The binder covers a largely helical surface of the Clostridium Fur-regulated basic protein FbpA, where leucine, methionine, alanine and tyrosine side chains form a nonpolar patch edged by polar residues and a short loop. The binder is a nanobody (VHH) that meets this surface with all three CDRs and part of its framework.

Target sequence: MSIMELNKRDLRHINKNLKYLMEQTTQQYKELNIPLSEKDYILLENAMLKALKNIKIKNKQKYTPKKYRH

Starting nanobody: QVQLVESGGGLVQPGGRLRLSCAASGFTSSILVMQWYRQSPGTERELVAAIVISDGDADYGDSVKGRFTISRDNAKTTVYLEMNSLKPEDTATYYCSALTRSRVYWGRGTQVTVSS

Co-folded model of the target and the binder:
Amino acid sequence: MSIMELNKRDLRHINKNLKYLMEQTTQQYKELNIPLSEKDYILLENAMLKALKNIKIKNKQKYTPKKYRH
Amino acid sequence: QVQLVESGGGLVQPGGRLRLSCAASGFTSSILVMQWYRQSPGTERELVAAIVISDGDADYGDSVKGRFTISRDNAKTTVYLEMNSLKPEDTATYYCSALTRSRVYWGRGTQVTVSS
């Protein structure tokens, strides 16, 4: 399947959303007294980044004027 | 009601294997990431594995790489932790968590004991 690339604007929006979600998640960890090590934070941040990228890519494919080969 | 229910814990010998399950139900917003954490008495809770629910991409803590595998079912409502080559230091309560756009949710935990 041909895959749409994320442009600079897409990456900017993703990074803004990621920052916000990580701040919210970190606050909830603090409220629950669950420590979040630097290593664990990076793992979680990478997973969340991937999730946000997948949503953006899926949305871009959805708006392609003609479907792939069909 | 949002629920995360872990199962599959138990007592195993060193070198053994176990498979943990975490069933998610009652979620009204999309789960973006699911994770396994573990905690032994007197230690801090440690991230074991994380999976991106939409595509199954996974990542692992250094202490379990190569031995543990996180996966999800086709319905994307259950995640698994396949634990191989278990060691006494893997003894812990294992917790499932789910991250949405707004909150982190936690299960109640399941005990894994690796007896030497």

All structures, and all verdicts on binding, come from computation rather than measurement. Numbering is sequential along each chain and follows no antibody scheme. Each candidate is made from, and compared with, the working design, meaning the best design so far. Substitutions are always in the binder, and target residues are identified as such.

The first candidate, R103E/V104W, alters CDR3, where R103 grazes target Q28 and V104 packs against target T25 and Y29 while hydrogen-bonding to Q28 through its backbone. Predicted affinity is lower, and the starting design stays. No reliable binding geometry emerges, and the bulky tryptophan and the charge reversal are both possible causes.

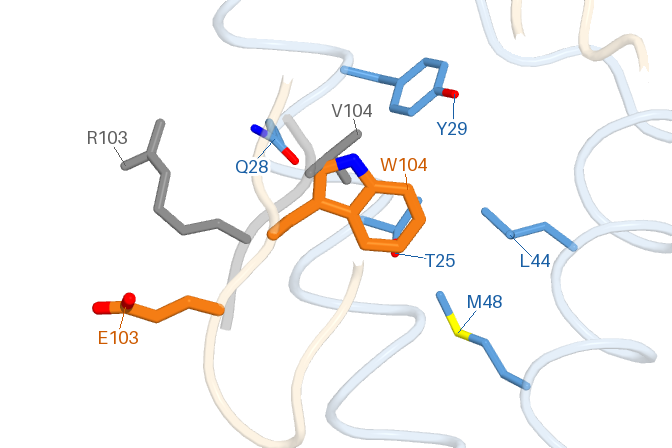
R103E/V104W near target T25, Q28 and Y29, with old side chains in gray, new ones in orange and target residues in blue. In every panel, a dashed line is a polar contact in that particular model; some don't hold up in repeat predictions, and the text doesn't count them.

A50G removes a CDR2 methyl group that lies just within reach of target A47. Predicted affinity is essentially unchanged, and alanine stays. Glycine makes no persistent contact, and the methyl appears to contribute little.

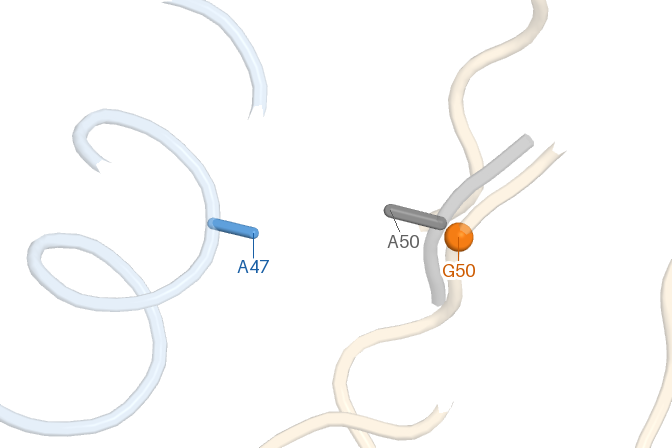
A50G beside target A47.

The next candidate is D55T/S102R. D55 in CDR2 hydrogen-bonds to target N54, and the S102 backbone in CDR3 to target Q28. Binding is predicted to be about the same, and the pair is not adopted. T55 rests against target N54, and R102 keeps the backbone bond. Elsewhere, binder D57 loses its salt bridge to target K50, and binder K76 approaches the like charge of target K58, apparently at little net cost.

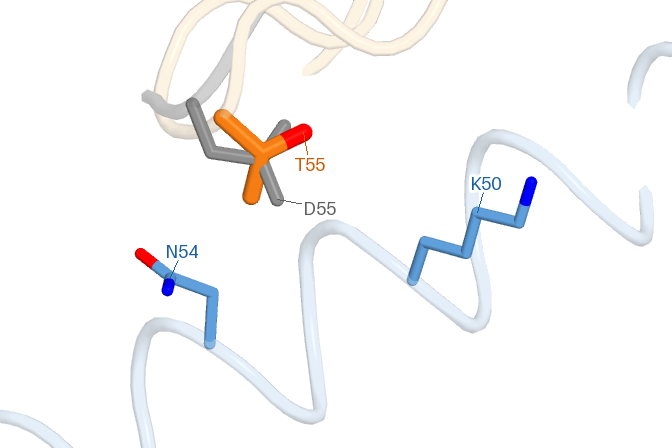
D55T with target K50 and N54.

S102M replaces the same serine alone, at the site of the backbone bond to target Q28. Predicted affinity holds steady, and serine is kept. Methionine only brushes Q28, which suggests that this hydrogen bond is dispensable.

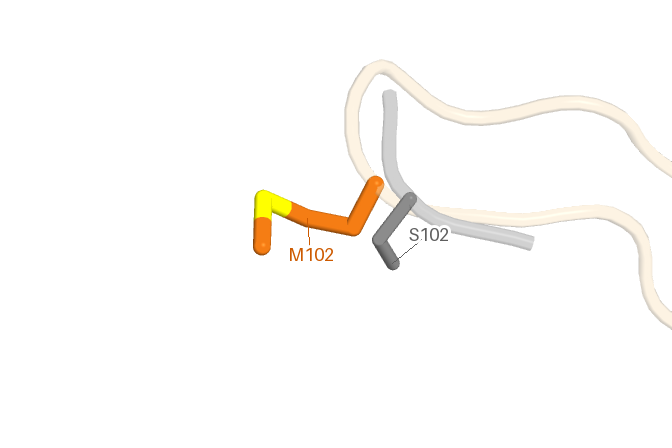
S102M, with no target residue near enough to be drawn.

V33I enlarges a CDR1 side chain that lies against target A47. The candidate is predicted to bind about equally well and is not carried forward. Isoleucine also reaches target M48, and binder V104 gains packing against target Q28, but these added contacts bring no evident benefit.

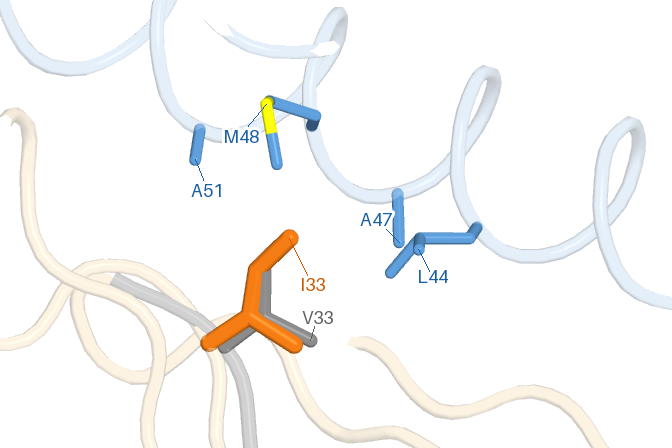
V33I among target L44, A47, M48 and A51.

R101K changes a CDR3 arginine in light contact with target L21 and L52. Predicted affinity is similar, so arginine remains. Lysine skims target L21 and I55, and one long cationic side chain seems to serve much like the other beside these nonpolar residues.

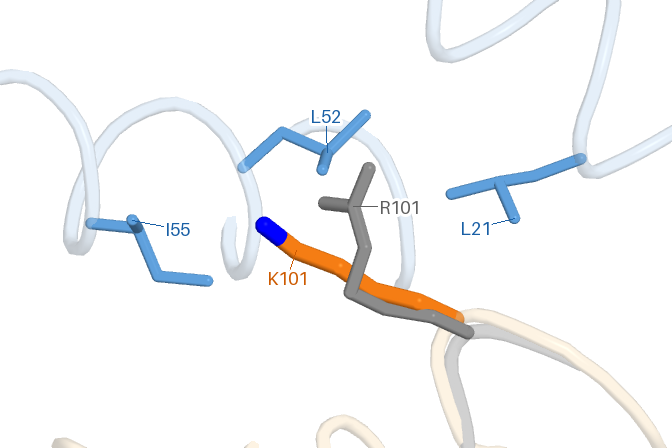
R101K near target L21, L52 and I55.

L99P replaces a CDR3 leucine that sits against target L44 and M48. It is predicted to impair binding and is discarded. The model finds no dependable arrangement of the complex. Proline restricts the backbone and lacks an amide hydrogen, so it may distort the base of the loop.

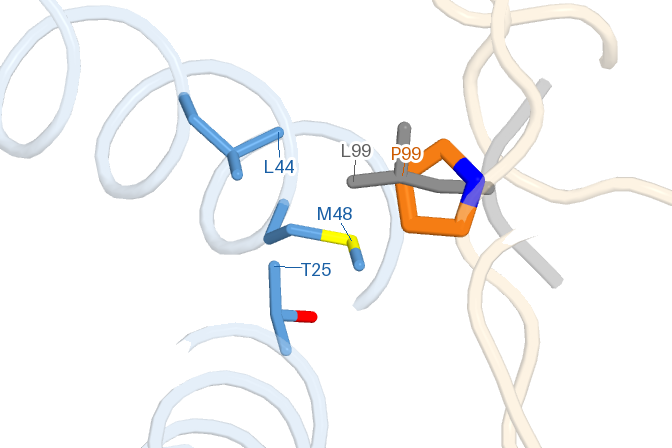
L99P with target T25, L44 and M48.

V104A trims the valine that contacts target T25 and Y29 and bonds through its backbone to target Q28. Predicted affinity increases, and this becomes the working design. Alanine keeps that bond but gives up the packing, while binder S102 loses its own bond to Q28. The contacts alone do not explain the gain, though a smaller side chain may let CDR3 settle with less crowding.

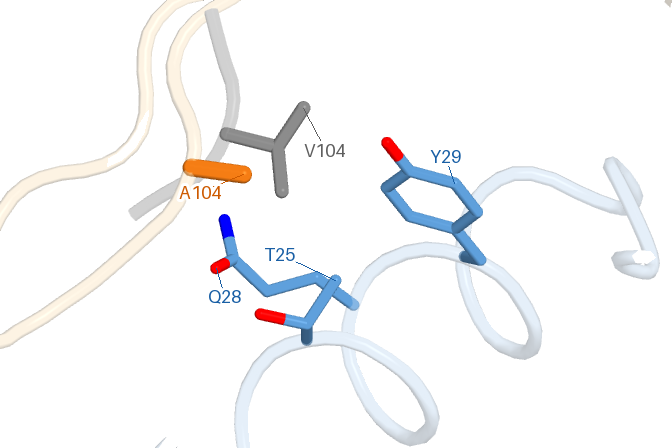
V104A beside target T25, Q28 and Y29.

T100D/A104L changes a CDR3 threonine that grazes target L21, along with the new alanine bonded to target Q28. Predicted affinity is far lower, and neither substitution is kept. D100 has no lasting contact, while L104 retains the backbone bond and presses against target Q28 and Y29. Renewed bulk at 104 or a poorly accommodated charge at 100 could be responsible.

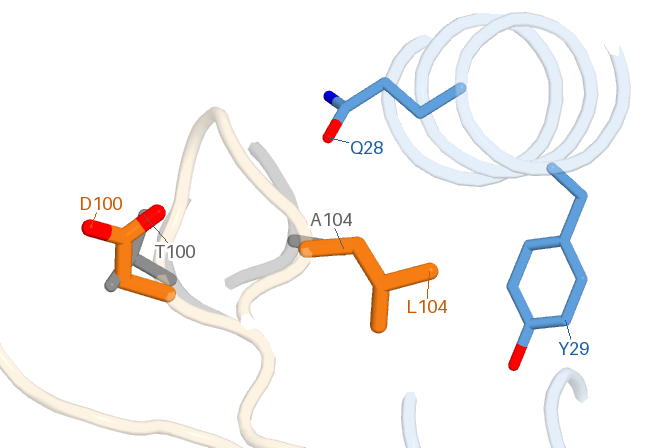
T100D/A104L with target Q28 and Y29.

L99Y puts an aromatic ring in place of the leucine against target L44 and M48. This candidate is predicted to bind much worse and is set aside. Tyrosine keeps both contacts and adds target T25, and binder W106 gains contact with target Q28. However, binder Q35 parts from target L44, and binder Y37 loses its hydrogen bond and packing with target Y29. The ring probably wedges these neighboring contacts apart.

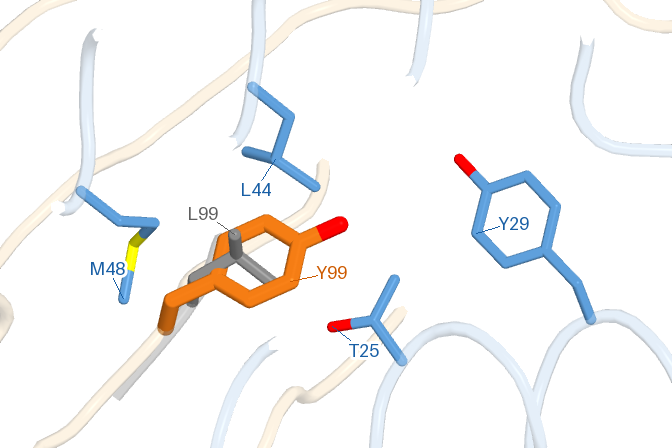
L99Y among target T25, Y29, L44 and M48.

S54N/L99M alters the same leucine together with a CDR2 serine that hydrogen-bonds to target N54. Predicted affinity decreases sharply, leaving the working design as it is. The new asparagine only brushes target N54, and M99 contacts target T25 and M48 but not L44. Either the lost hydrogen bond or the shifted packing might account for the result.

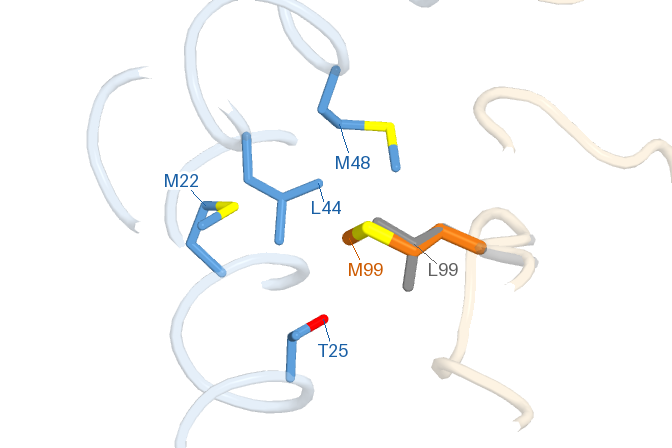
L99M with target M22, T25, L44 and M48.

S102Y enlarges a serine that now lightly touches target L21 and Q24. It is predicted to impair binding severely and is rejected. Tyrosine makes the same faint contacts, so they offer no explanation. Methionine is tolerated here in the starting design, so the rigid ring or the changed surroundings after V104A may matter.

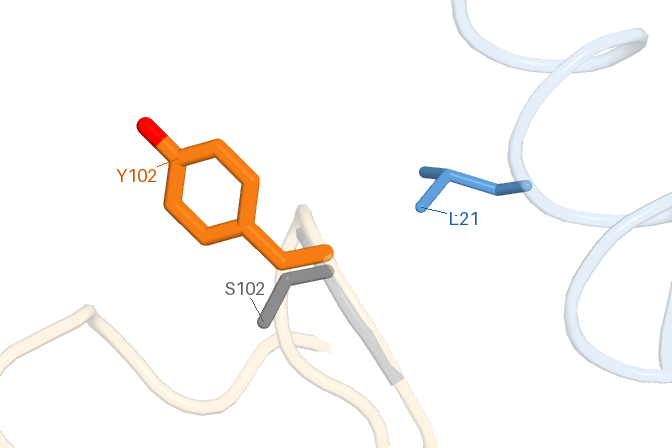
S102Y near target L21.

D55L removes an aspartate that, in the working design, forms a salt bridge with target K50 and a hydrogen bond with target N54. Predicted affinity is lower, and aspartate stays. Leucine lies against both residues but makes neither polar interaction. Given the neutral result for the candidate containing T55, this site may need polarity more than charge itself.

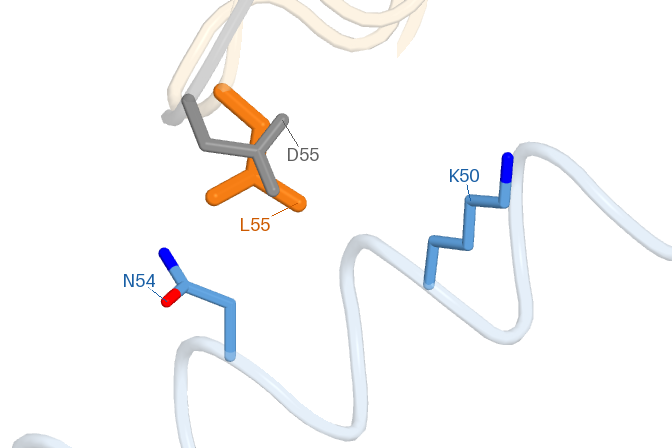
D55L beside target K50 and N54.

L32V shortens a CDR1 leucine on the fringe of target L21, A51, L52 and I55. Binding is predicted to be far worse, and leucine is retained. The complex has no well-defined modelled geometry. Valine may be too short to reach the nonpolar patch, or its branching next to the backbone may disturb CDR1.

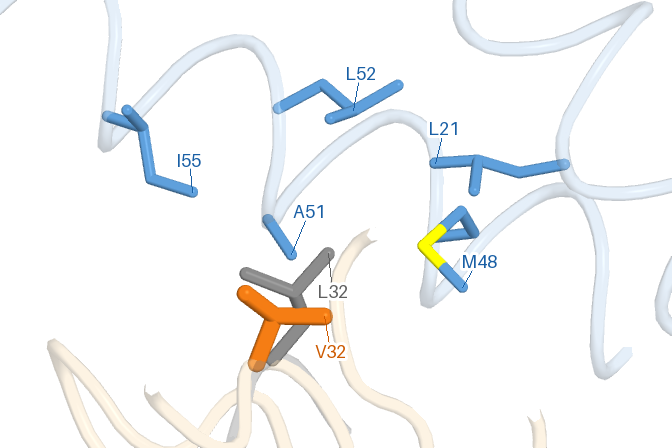
L32V among target L21, M48, A51, L52 and I55.

R101F exchanges the arginine, now loosely touching target N17, Y20, L21 and I55, for an uncharged ring. The substitution is predicted to improve binding and joins V104A in the working design. Phenylalanine packs against target L21, L52 and I55, and binder D62 gains packing with target K39. This nonpolar cluster probably suits an aromatic ring better than it suits arginine or lysine.

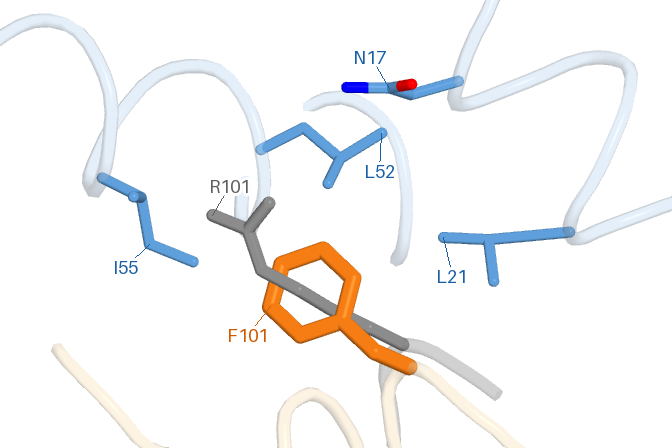
R101F with target N17, L21, L52 and I55.

T100M replaces the threonine at the edge of target L21. Predicted affinity is much lower, so threonine stays. Methionine finds no stable partner, binder F101 loses target I55, and binder D62 loses its packing with target K39. T100 may help shape the loop that presents F101, which would also fit the result for the candidate containing D100.

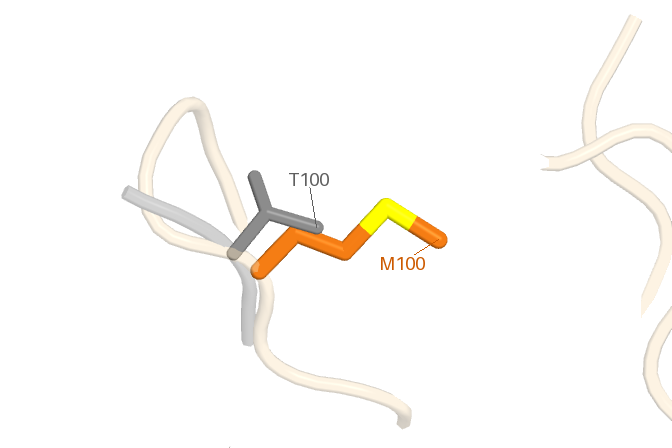
T100M, with no target residue close enough to appear.

F101I puts a branched aliphatic side chain where the ring meets target L21, L52 and I55. The candidate is predicted to bind far worse, and phenylalanine is kept. Isoleucine holds only target L21, suggesting that nonpolar character is not enough without the reach and breadth of the ring.

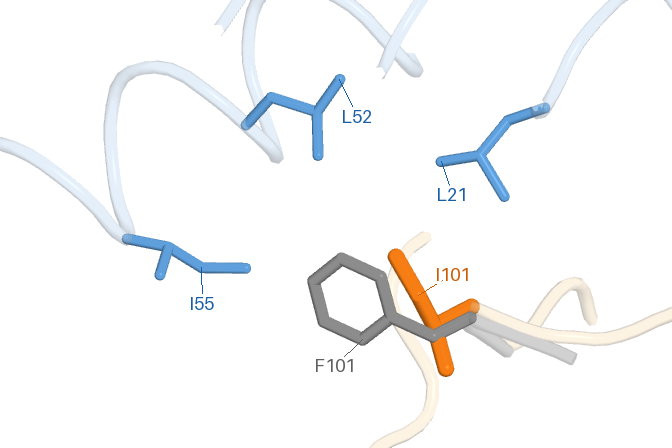
F101I near target L21, L52 and I55.

D57R reverses the charge of the CDR2 aspartate that forms a salt bridge with target K50. Predicted affinity decreases greatly, and the substitution is dropped. Arginine lies against K50, bringing two positive charges together. Because the bridge is lost without net penalty in D55T/S102R, repulsion or added bulk is a likelier cause than its loss alone.

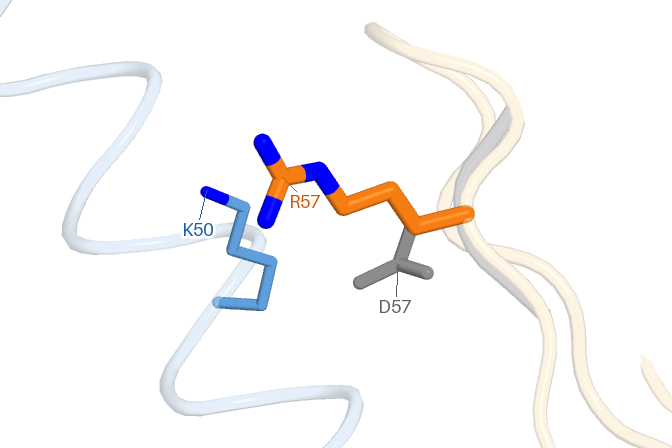
D57R beside target K50.

L99N/R103N places two asparagines in CDR3, where L99 now contacts target T25, L44 and M48 and R103 grazes target Q28. Predicted affinity is higher, and both enter the working design. N99 hydrogen-bonds to target T25 and stays against M48, while N103 remains peripheral. Binder F101 shifts toward target N17 and Y20 and away from L52. Binder L32 and D62 lose their packing with target M48 and K39, respectively. A compact amide that pairs with the T25 hydroxyl plausibly helps, but so might removing the charge at 103, and neither substitution is tested alone.

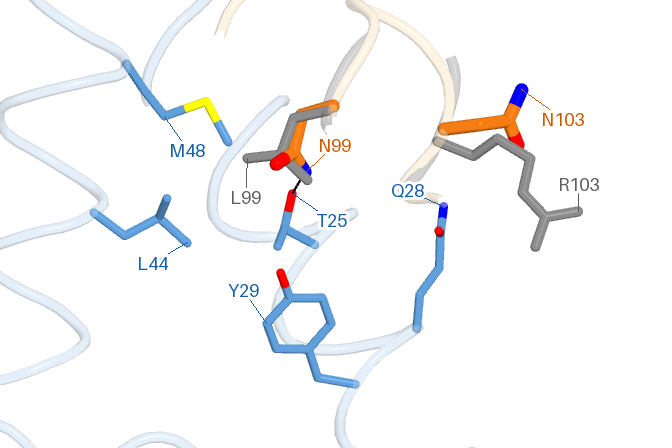
L99N/R103N with target T25, Q28, Y29, L44 and M48.

The best design overall carries L99N/R101F/R103N/V104A. Its predicted affinity is far higher than that of the starting nanobody, and its interface is modelled with confidence.

Final nanobody: QVQLVESGGGLVQPGGRLRLSCAASGFTSSILVMQWYRQSPGTERELVAAIVISDGDADYGDSVKGRFTISRDNAKTTVYLEMNSLKPEDTATYYCSANTFSNAYWGRGTQVTVSS

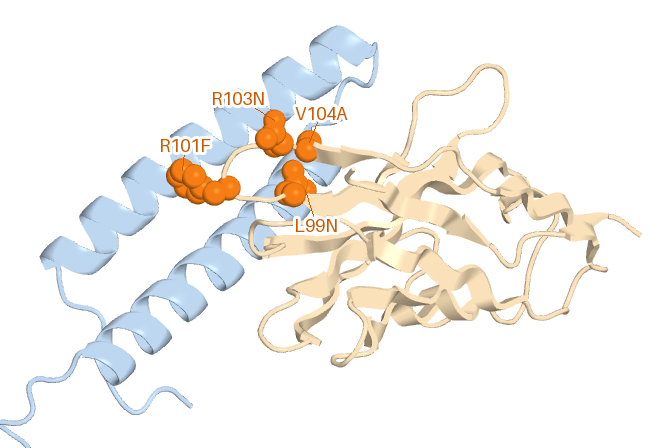
The whole final complex, with the target in pale blue, the binder in pale orange and the side chains that differ from the start as orange spheres.

The predictions favor a binder that covers the nonpolar center of this surface and matches its polar rim. In the framework, Y37 and W106 engage target Y29, R45 and W106 meet target I34, and L47 lies across target D40, L43 and L44. In CDR1, Q35 contacts target Y29 and L44, valine or isoleucine at 33 covers target A47, and leucine is preferred to valine at 32. In CDR2, V52 rests on target A47, K50 and A51, small polar residues at 54 and 55 hydrogen-bond to target N54, and aspartate at 57 complements target K50.

In CDR3, the favored pattern is threonine at 100, an aromatic ring at 101 and a small residue at 104, whose backbone bonds to target Q28. Asparagine at 99, bonded to target T25, is favored in combination with asparagine at 103. The predictions argue against proline or tyrosine at 99, methionine at 100, isoleucine at 101, tyrosine at 102, leucine at 55 and a positive charge at 57. Added bulk and extra contacts do not reliably raise predicted affinity, and a residue with little direct contact is not necessarily free to change.